# Designing a Minibinder for a GrpB Family Protein

The target was a GrpB family protein from Faecalibaculum rodentium. Its binding site spanned an N-terminal helical region, the face of a beta sheet, and nearby loops and helices.

Target sequence: MTKTLEDMSLEELWQLFPIVLTSHQDCWKDWYSQEAAALKQLLPAGTKVHHIGSTAVPGIPAKPIVDILACLPMAAEFPACRRVLEKTGWICMSQSDSRMSFNKGYTDTGFADRVFHLHLRLPGDEDELYFRDWLTAHPEDAALYEALKLDLWRKHEHDRDGYTAAKTGFVERITKLARERAGLSARDLP

Starting binder, 63 residues with two helices: MFFFFDEENPNYKEFEKRFEEFLEYLREAKNNPDFSEEELEEYRQKFLYFLMKLLYLQDSEDF

Computed backbone of the complex, before any changes:
């Protein structure tokens, strides 16, 4: 008899949804591409869809959860997008006036074969693209991020909040550098 | 049940505490004969949602 989720300890629940860093998998681009095609059919015209996160950076380890950023043309689209997404298996995890986040592939028996996080954003709220592009262009920083994640994963195996908090500092620093470089490039235009 | 689900991302520690309180409530309700099977299933679905939210918040950096 399978134990129901509410009858599990927190430790048992964490074991169903482990943080497991996996070497880079070429299939993650295929997962993204298939999902992005479906999203473009569901979301408003003018929506821009991107593969983000560690699964979008070749050569670094990642949790096998594919992050997708979809930049909507305007905030008025959020309620209709939520209704459409929820009918196709997405579950809304957070929302605000300027963002919505969804997951797909979390089940009552653990992770499904393919797991996604979807981030709905507005124009200008795309830090994840700068982070991705910086790591792609700077292998030494990608290697530092890989080492940080492995070290934090080992130190915070039973404290997922601590794992997330320590990683945030690195991400914020790199994103700031990437945005500053882009701003310098924009100022250099005639 | 007086849950507060804010549209903003709540602090993970605060959400985890509320999740544990809800889990306790659900376990007590399962042993309470005044709760119908339909009410228990509704609470179970809410628990599943909160579990998914807890996992998402733990892992929900924008990267």
């Amino acid at each position: 008899m399978t134990k129901t989720l509410e009858d599990m300890s927190l430790e048992e629940l964490w074991q169903l949804f482990p943080i497991v860093l996996t070497s880079h998998q070429d299939c993650w681009k295929d997962w993204y591409s298939q999902e992005a095609a479906a999203l473009k059919q569901l979301l408003p015209a003018g929506t821009k869809v991107h593969h983000i996160g560690s699964t979008a950076v070749p050569g670094i380890p990642a949790k096998p959860i594919v992050d997708i950023l979809a930049c909507l043309p305007m905030a008025a689209e959020f309620p209709a997008c939520r209704r459409v997404l929820e009918k196709t298996g997405w579950i809304c995890m957070s929302q605000s006036d300027s963002r919505m986040s969804f997951n797909k592939g979390y089940t009552d028996t653990g992770f499904a074969d393919r797991v996604f996080h979807l981030h709905l954003r507005l124009p200008g709220d795309e830090d994840e693209l700068y982070f991705r592009d910086w790591l792609t262009a700077h292998p030494e920083d990608a290697a530092l991020y890989e080492a940080l994640k492995l070290d934090l994963w080992r130190k915070h195996e039973h404290d997922r909040d601590g794992y997330t908090a320590a990683k945030t500092g690195f991400v914020e620093r790199i994103t700031k550098l990437a945005r500053e470089r882009a701003g310098l490039s924009a100022r250099d235009l005639p | 049940m007086f849950f507060f689900f804010d549209e903003e991302n709540p602090n993970y520690k605060e959400f985890e505490k509320r999740f544990e309180e809800f889990l306790e409530y659900l376990r007590e309700a399962k042993n309470n004969p005044d709760f119908s099977e339909e009410e228990l299933e509704e609470y179970r679905q809410k628990f599943l949602y909160f579990l998914m939210k807890l996992l998402y918040l733990q892992d929900s950096e924008d990267f």

All structures were computed, and each effect came from comparing predicted interfaces rather than from measurement. Each step mutated the reference, the best binder up to that point.

## Step 1: Phe47Trp

Phe47, in the binder's second helix, rested on target Leu5. The Phe47Trp variant was predicted to engage the target about as strongly as the reference and was not kept. The larger ring also reached target Glu6 and Leu13, apparently fitting without benefit.

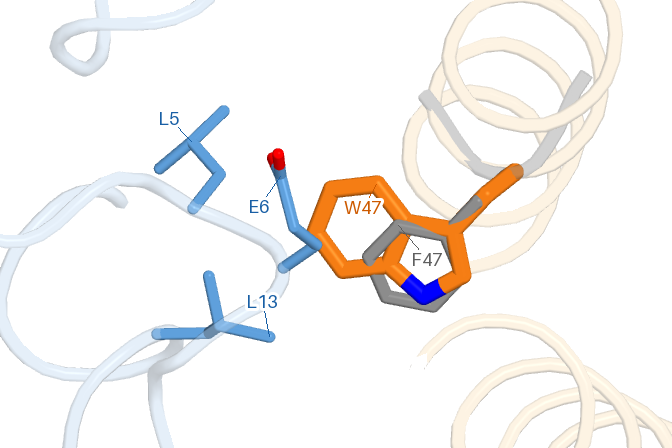
Phe47Trp beside target Leu5, Glu6 and Leu13, with the old side chain gray, the new one orange and target residues blue. Here and below, any dashes link polar atoms that lie close in one sampled model; only those that persist from model to model count as bonds in the text.

## Step 2: Arg27Leu, Arg44Glu, Phe63Gly

Arg27, in the first helix, hydrogen-bonded to the target backbone at Glu6 and Met8. Arg44, in the second, paired with Glu6, while the terminal Phe63 lay against target Glu128, Phe131 and Val171. Judged against the reference, these mutations diminished predicted binding and were dropped. The binder could not be placed reliably. Glu44 may have repelled Glu6, but no mutation was isolated.

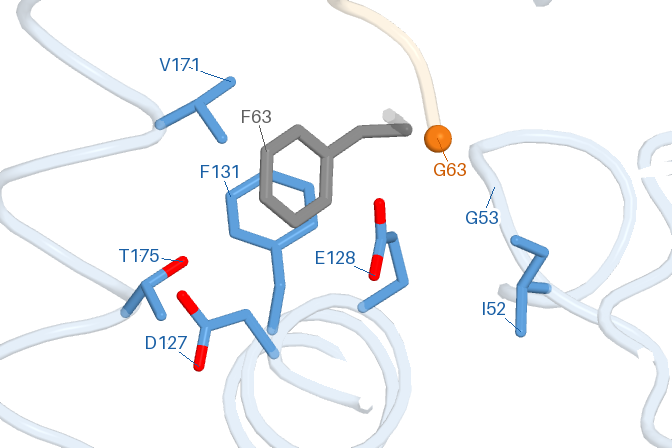
Phe63Gly near target Glu128, Phe131 and Val171.

## Step 3: Tyr56Phe

Tyr56, in the second helix, contacted target Met93, Ser101 and His117 on the sheet and hydrogen-bonded to Ser101. With Tyr56Phe, predicted binding rose, making this the reference. Phenylalanine kept those neighbors without the hydrogen bond. Perhaps that bond had not repaid the cost of stripping water from the hydroxyl.

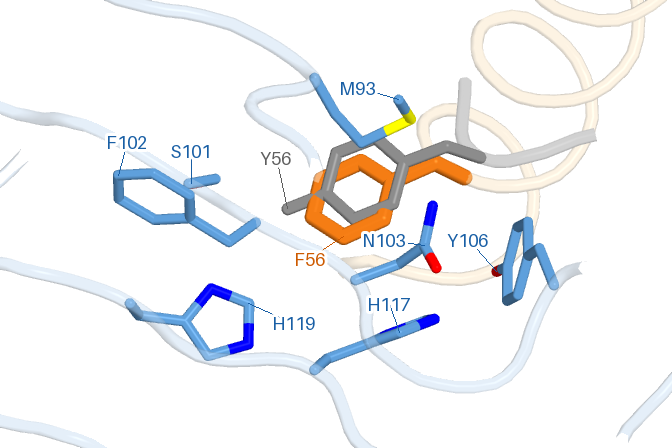
Tyr56Phe near target Met93, Ser101 and His117.

## Step 4: Asp59Pro

Asp59, ending the second helix, formed a salt bridge with target Lys63. With Asp59Pro present, the binder's hold was expected to loosen greatly, and the reference stayed. No dependable binding arrangement emerged. Proline lacks an amide hydrogen and restricts the backbone, so it probably distorted the helix end.

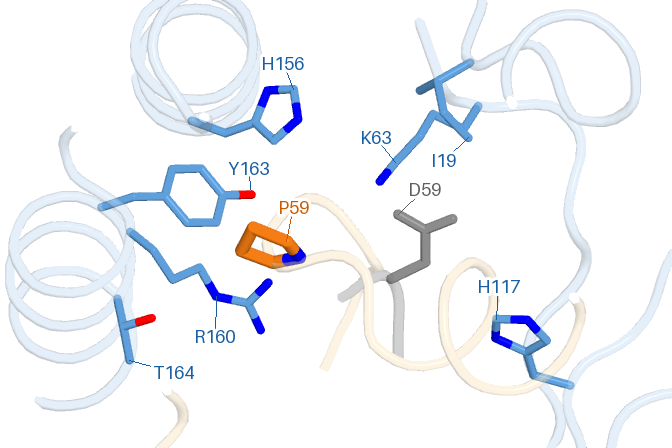
Asp59Pro laid onto the earlier pose, near target Ile19, Lys63 and His117.

## Step 5: Gln58Arg

Gln58, late in the second helix, leaned on target Arg160. The Gln58Arg variant was predicted to bind more strongly than the reference and replaced it. Arginine touched target Ile19 and hydrogen-bonded to the backbone of Phe17. Its length likely let it combine nonpolar contact with a polar anchor on that loop.

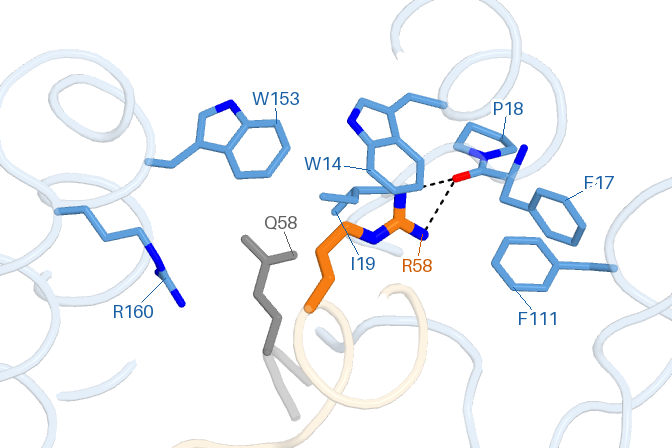
Gln58Arg near target Phe17, Ile19 and Arg160.

## Step 6: Met52Phe, Asp62His

Met52, midway along the second helix, met target Ile91, Met93 and Tyr106; Asp62, in the tail, touched target Lys167. Together the mutations improved predicted binding over the reference and were carried forward. Phe52 added target Thr107 to its neighbors. His62 contacted target Asp67 and His119 and hydrogen-bonded to Glu128. Fuller hydrophobic packing, removal of a negative charge near acidic residues, or both could explain the gain.

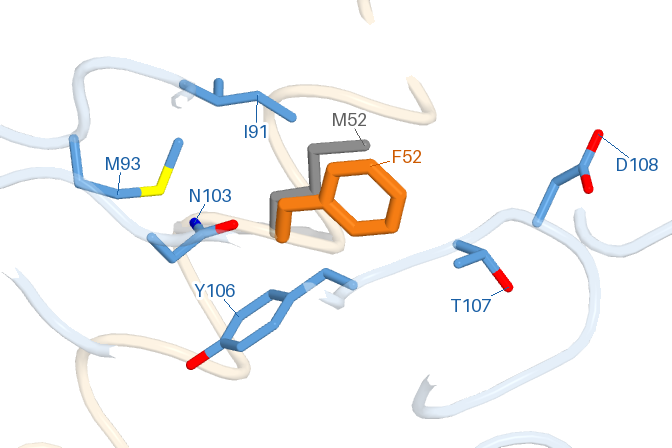
Met52Phe near target Ile91, Met93, Tyr106 and Thr107.

## Step 7: Arg27His, Phe56Leu

Arg27 still bonded to the target backbone at Glu6 and Met8, and Phe56 covered target Met93, Ser101 and His117. With this pair, predicted binding fell below the reference, which was retained. His27 made no lasting contact, and Leu56 lost Ser101. Either shorter side chain may have lacked the necessary reach.

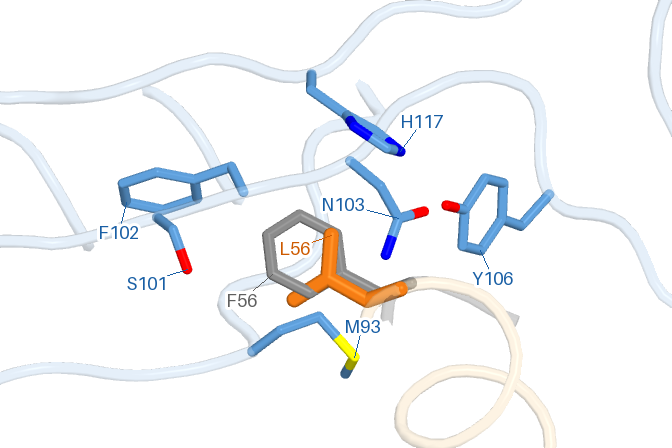
Phe56Leu near target Met93, Ser101 and His117.

## Step 8: Asn11Ala, Tyr49Ser

Loop residue Asn11 grazed target Asp161. Tyr49, in the second helix, lay on target Ile91 and Met93 and hydrogen-bonded to the Cys92 backbone. Given both mutations, the modelled hold loosened, so neither was kept. Neither new residue held a contact, the binder shifted, and its Tyr12 and Lys13 lost their bonds to Asp161. Losing the large ring was a plausible cause, though Ala11 may have contributed.

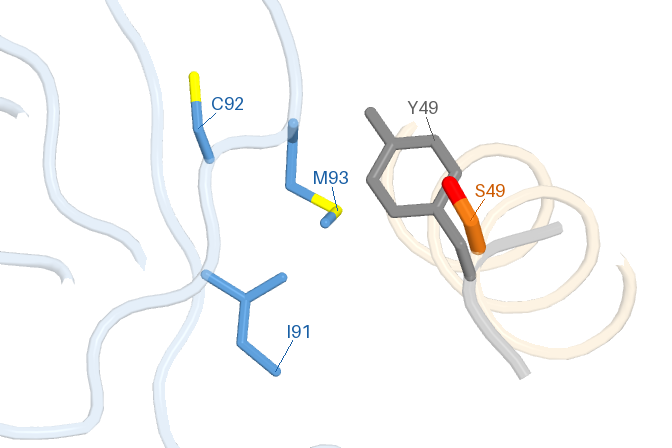
Tyr49Ser near target Ile91, Cys92 and Met93.

## Step 9: Phe4Ile

Phe4, in the binder's N-terminal loop, had no persistent target contact. The Phe4Ile variant was predicted to bind about as strongly as the reference, which stayed. Isoleucine also remained off the interface, probably explaining the indifference.

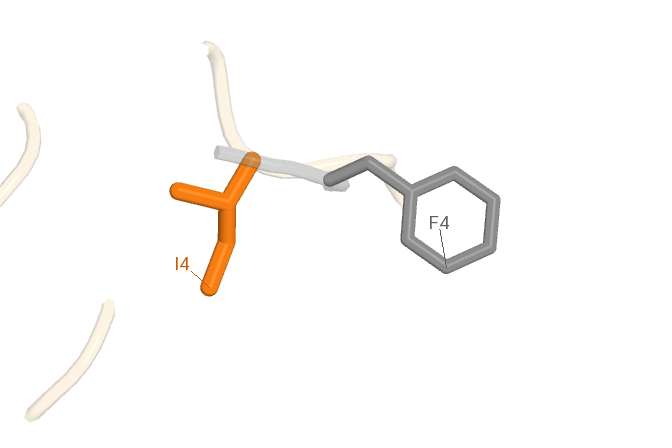
Phe4Ile, with no target residue close enough to draw.

## Step 10: Asn9Arg, Arg44Leu, Phe56Leu

Loop residue Asn9 had no stable partner, Arg44 paired with target Glu6, and Phe56 sat on the target's sheet. Against the reference, these mutations sharply diminished predicted binding and were discarded. The binder's placement became uncertain. Losing a salt bridge and an aromatic ring together may have been costly, although their effects could not be separated from that of Arg9.

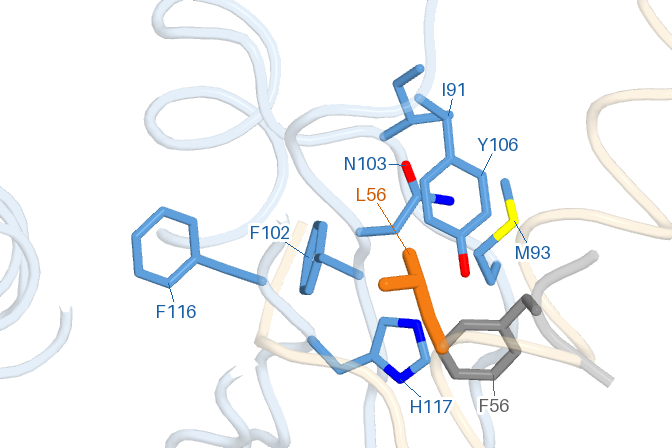
Phe56Leu laid onto the earlier pose, near target Met93, Tyr106 and His117.

## Step 11: Phe47Gln, Leu55Phe, Leu57Tyr

In the second helix, Phe47 touched target Leu5 and Glu6, Leu55 nestled against Trp14, Phe17 and Tyr106, and Leu57 brushed Arg160. For this trio, predicted binding dropped far below the reference, which was retained. No reliable complex emerged. Gln47 may have weakened hydrophobic packing, or Phe55 may have crowded its aromatic neighbors, but neither was tested alone.

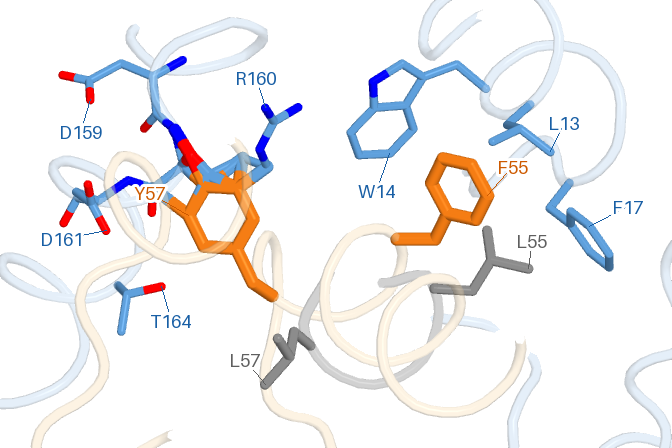
Leu55Phe and Leu57Tyr near target Trp14, Phe17 and Arg160.

## Step 12: Glu7Met, Leu26Pro, Phe47Asn

Loop residue Glu7 touched target Gln95, Leu26 in the first helix touched target Glu6, and Phe47 met target Leu5 and Glu6. With these mutations, the hold was expected to loosen, and they were not kept. Met7 and Asn47 had no consistent partners, and Pro26 only skimmed Glu6. Helix strain from proline and loss of the ring at 47 were both plausible causes.

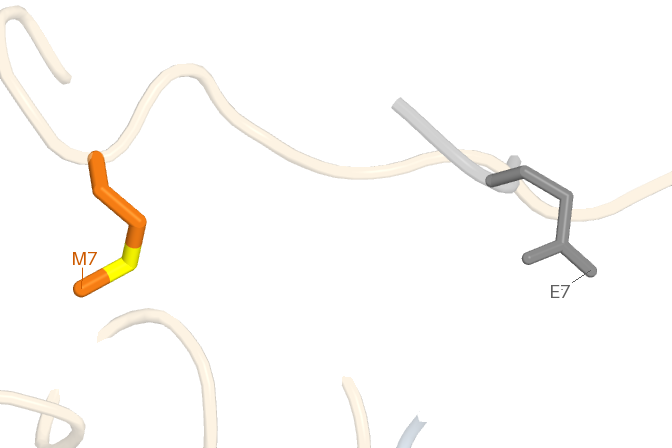
Glu7Met, with the old binder laid onto the new pose and no target residue close enough to draw.

## Step 13: Phe5Trp

Phe5, in the N-terminal loop, made no sustained target contact. The Phe5Trp variant was predicted to engage the target much as the reference did and was set aside. Tryptophan found no regular partner either, suggesting that bulk here added little.

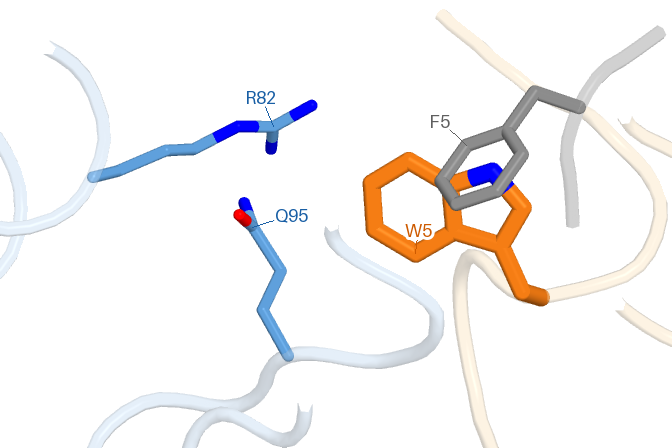
Phe5Trp near target Arg82 and Gln95, with the old binder laid onto the new pose.

## Step 14: Ser60Thr

Ser60, just beyond the second helix, shared a backbone hydrogen bond with target Arg160. Judged against the reference, Ser60Thr left predicted binding essentially unchanged and was not adopted. Threonine lost that bond and lightly touched target His117 and His119, so the bond was probably dispensable.

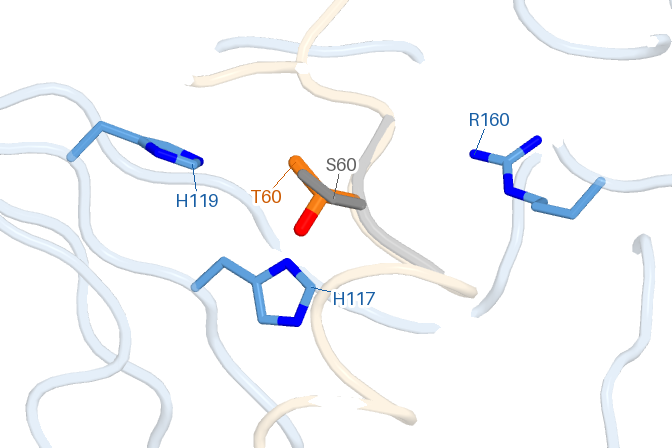
Ser60Thr near target His117, His119 and Arg160.

## Step 15: Leu23Arg, Leu26Tyr, Asp59Ala

Leu23 and Leu26, in the first helix, both touched target Glu6. Asp59 contacted target Ile65 and formed a salt bridge with Lys63. With these mutations, predicted binding rose, and the variant became the reference.

Arg23 and Tyr26 stayed against Glu6, and Arg23 hydrogen-bonded to the target's Met8 backbone. Binder Arg27 and Arg44 gained salt bridges with target Asp7 and Asp108, respectively. Ala59 touched target Ile19 and formed a backbone hydrogen bond with Lys63. Added positive charge may have suited the acidic patch, though credit belonged to the group. The Asp59 salt bridge appeared expendable, supporting backbone distortion as the explanation in step 4.

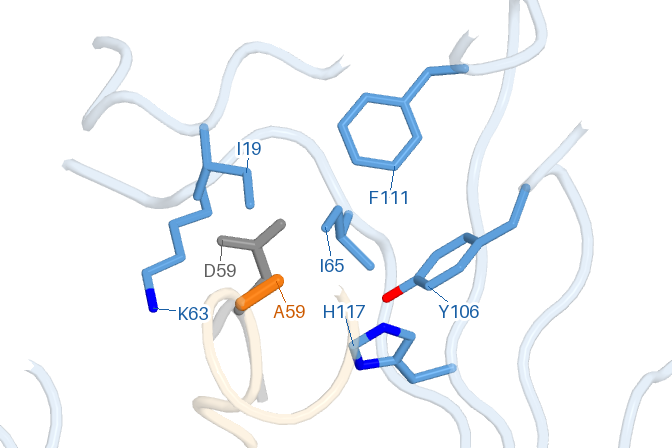
Asp59Ala near target Ile19, Lys63 and Ile65.

## Step 16: Phe63Gln

Phe63 lay against target Asp127, Glu128, Phe131 and Val171, with backbone hydrogen bonds to Ser54 and Tyr145. With Phe63Gln present, the predicted hold stayed about the same, and the reference stood. Glutamine kept no steady contact, and binder His62 lost its bond to Glu128. The contacts did not explain why these losses cost so little.

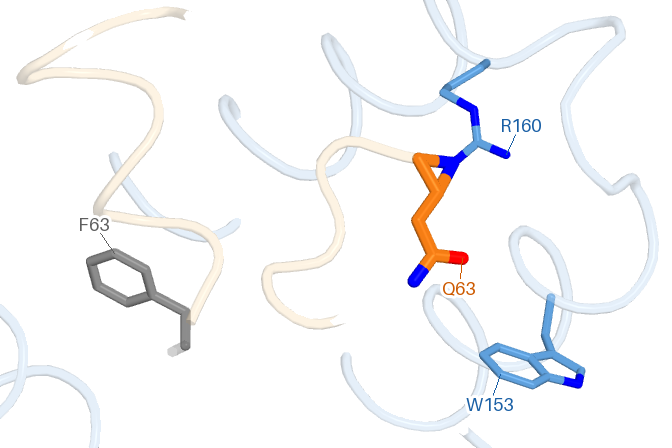
Phe63Gln near target Trp153 and Arg160, with the old binder laid onto the new pose.

## What the target wanted

The best design came from step 15 and carried Leu23Arg, Leu26Tyr, Met52Phe, Tyr56Phe, Gln58Arg, Asp59Ala and Asp62His. It was predicted to bind far better than the starting binder, with a confidently modelled interface.

Final binder: MFFFFDEENPNYKEFEKRFEEFREYYREAKNNPDFSEEELEEYRQKFLYFLFKLLFLRASEHF

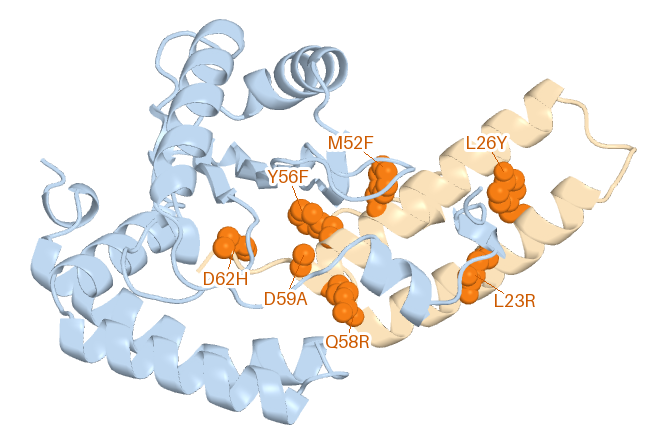
The final complex, with the target pale blue, the binder pale orange and side chains that differ from the start as orange spheres.

The predictions favored a largely hydrophobic second helix. Binder Phe47, Leu51, Leu54 and Leu55 covered target Leu5, Leu13, Trp14 and Phe17, while Tyr49, Phe52 and Phe56 gathered around target Met93. Single mutations supported phenylalanine over tyrosine at 56, arginine over glutamine at 58, and either phenylalanine or tryptophan at 47.

Around that core, the predictions favored positive binder residues at 23, 27, 30 and 44, facing target Glu6, Asp7 and Asp108. Tyr26, Ala59 and His62 were supported only in combinations. In the tail, Glu61 paired with target Lys63, Lys149 and Lys167, while the substitutions tried at 4, 5 and 60, and glutamine at 63, made little difference.

The predictions argued most directly against proline at 59. Grouped mutations also cautioned against proline at 26, polar residues at 47, serine at 49, leucine at 56, added bulk at 55 and 57, and removing the arginines at 27 or 44.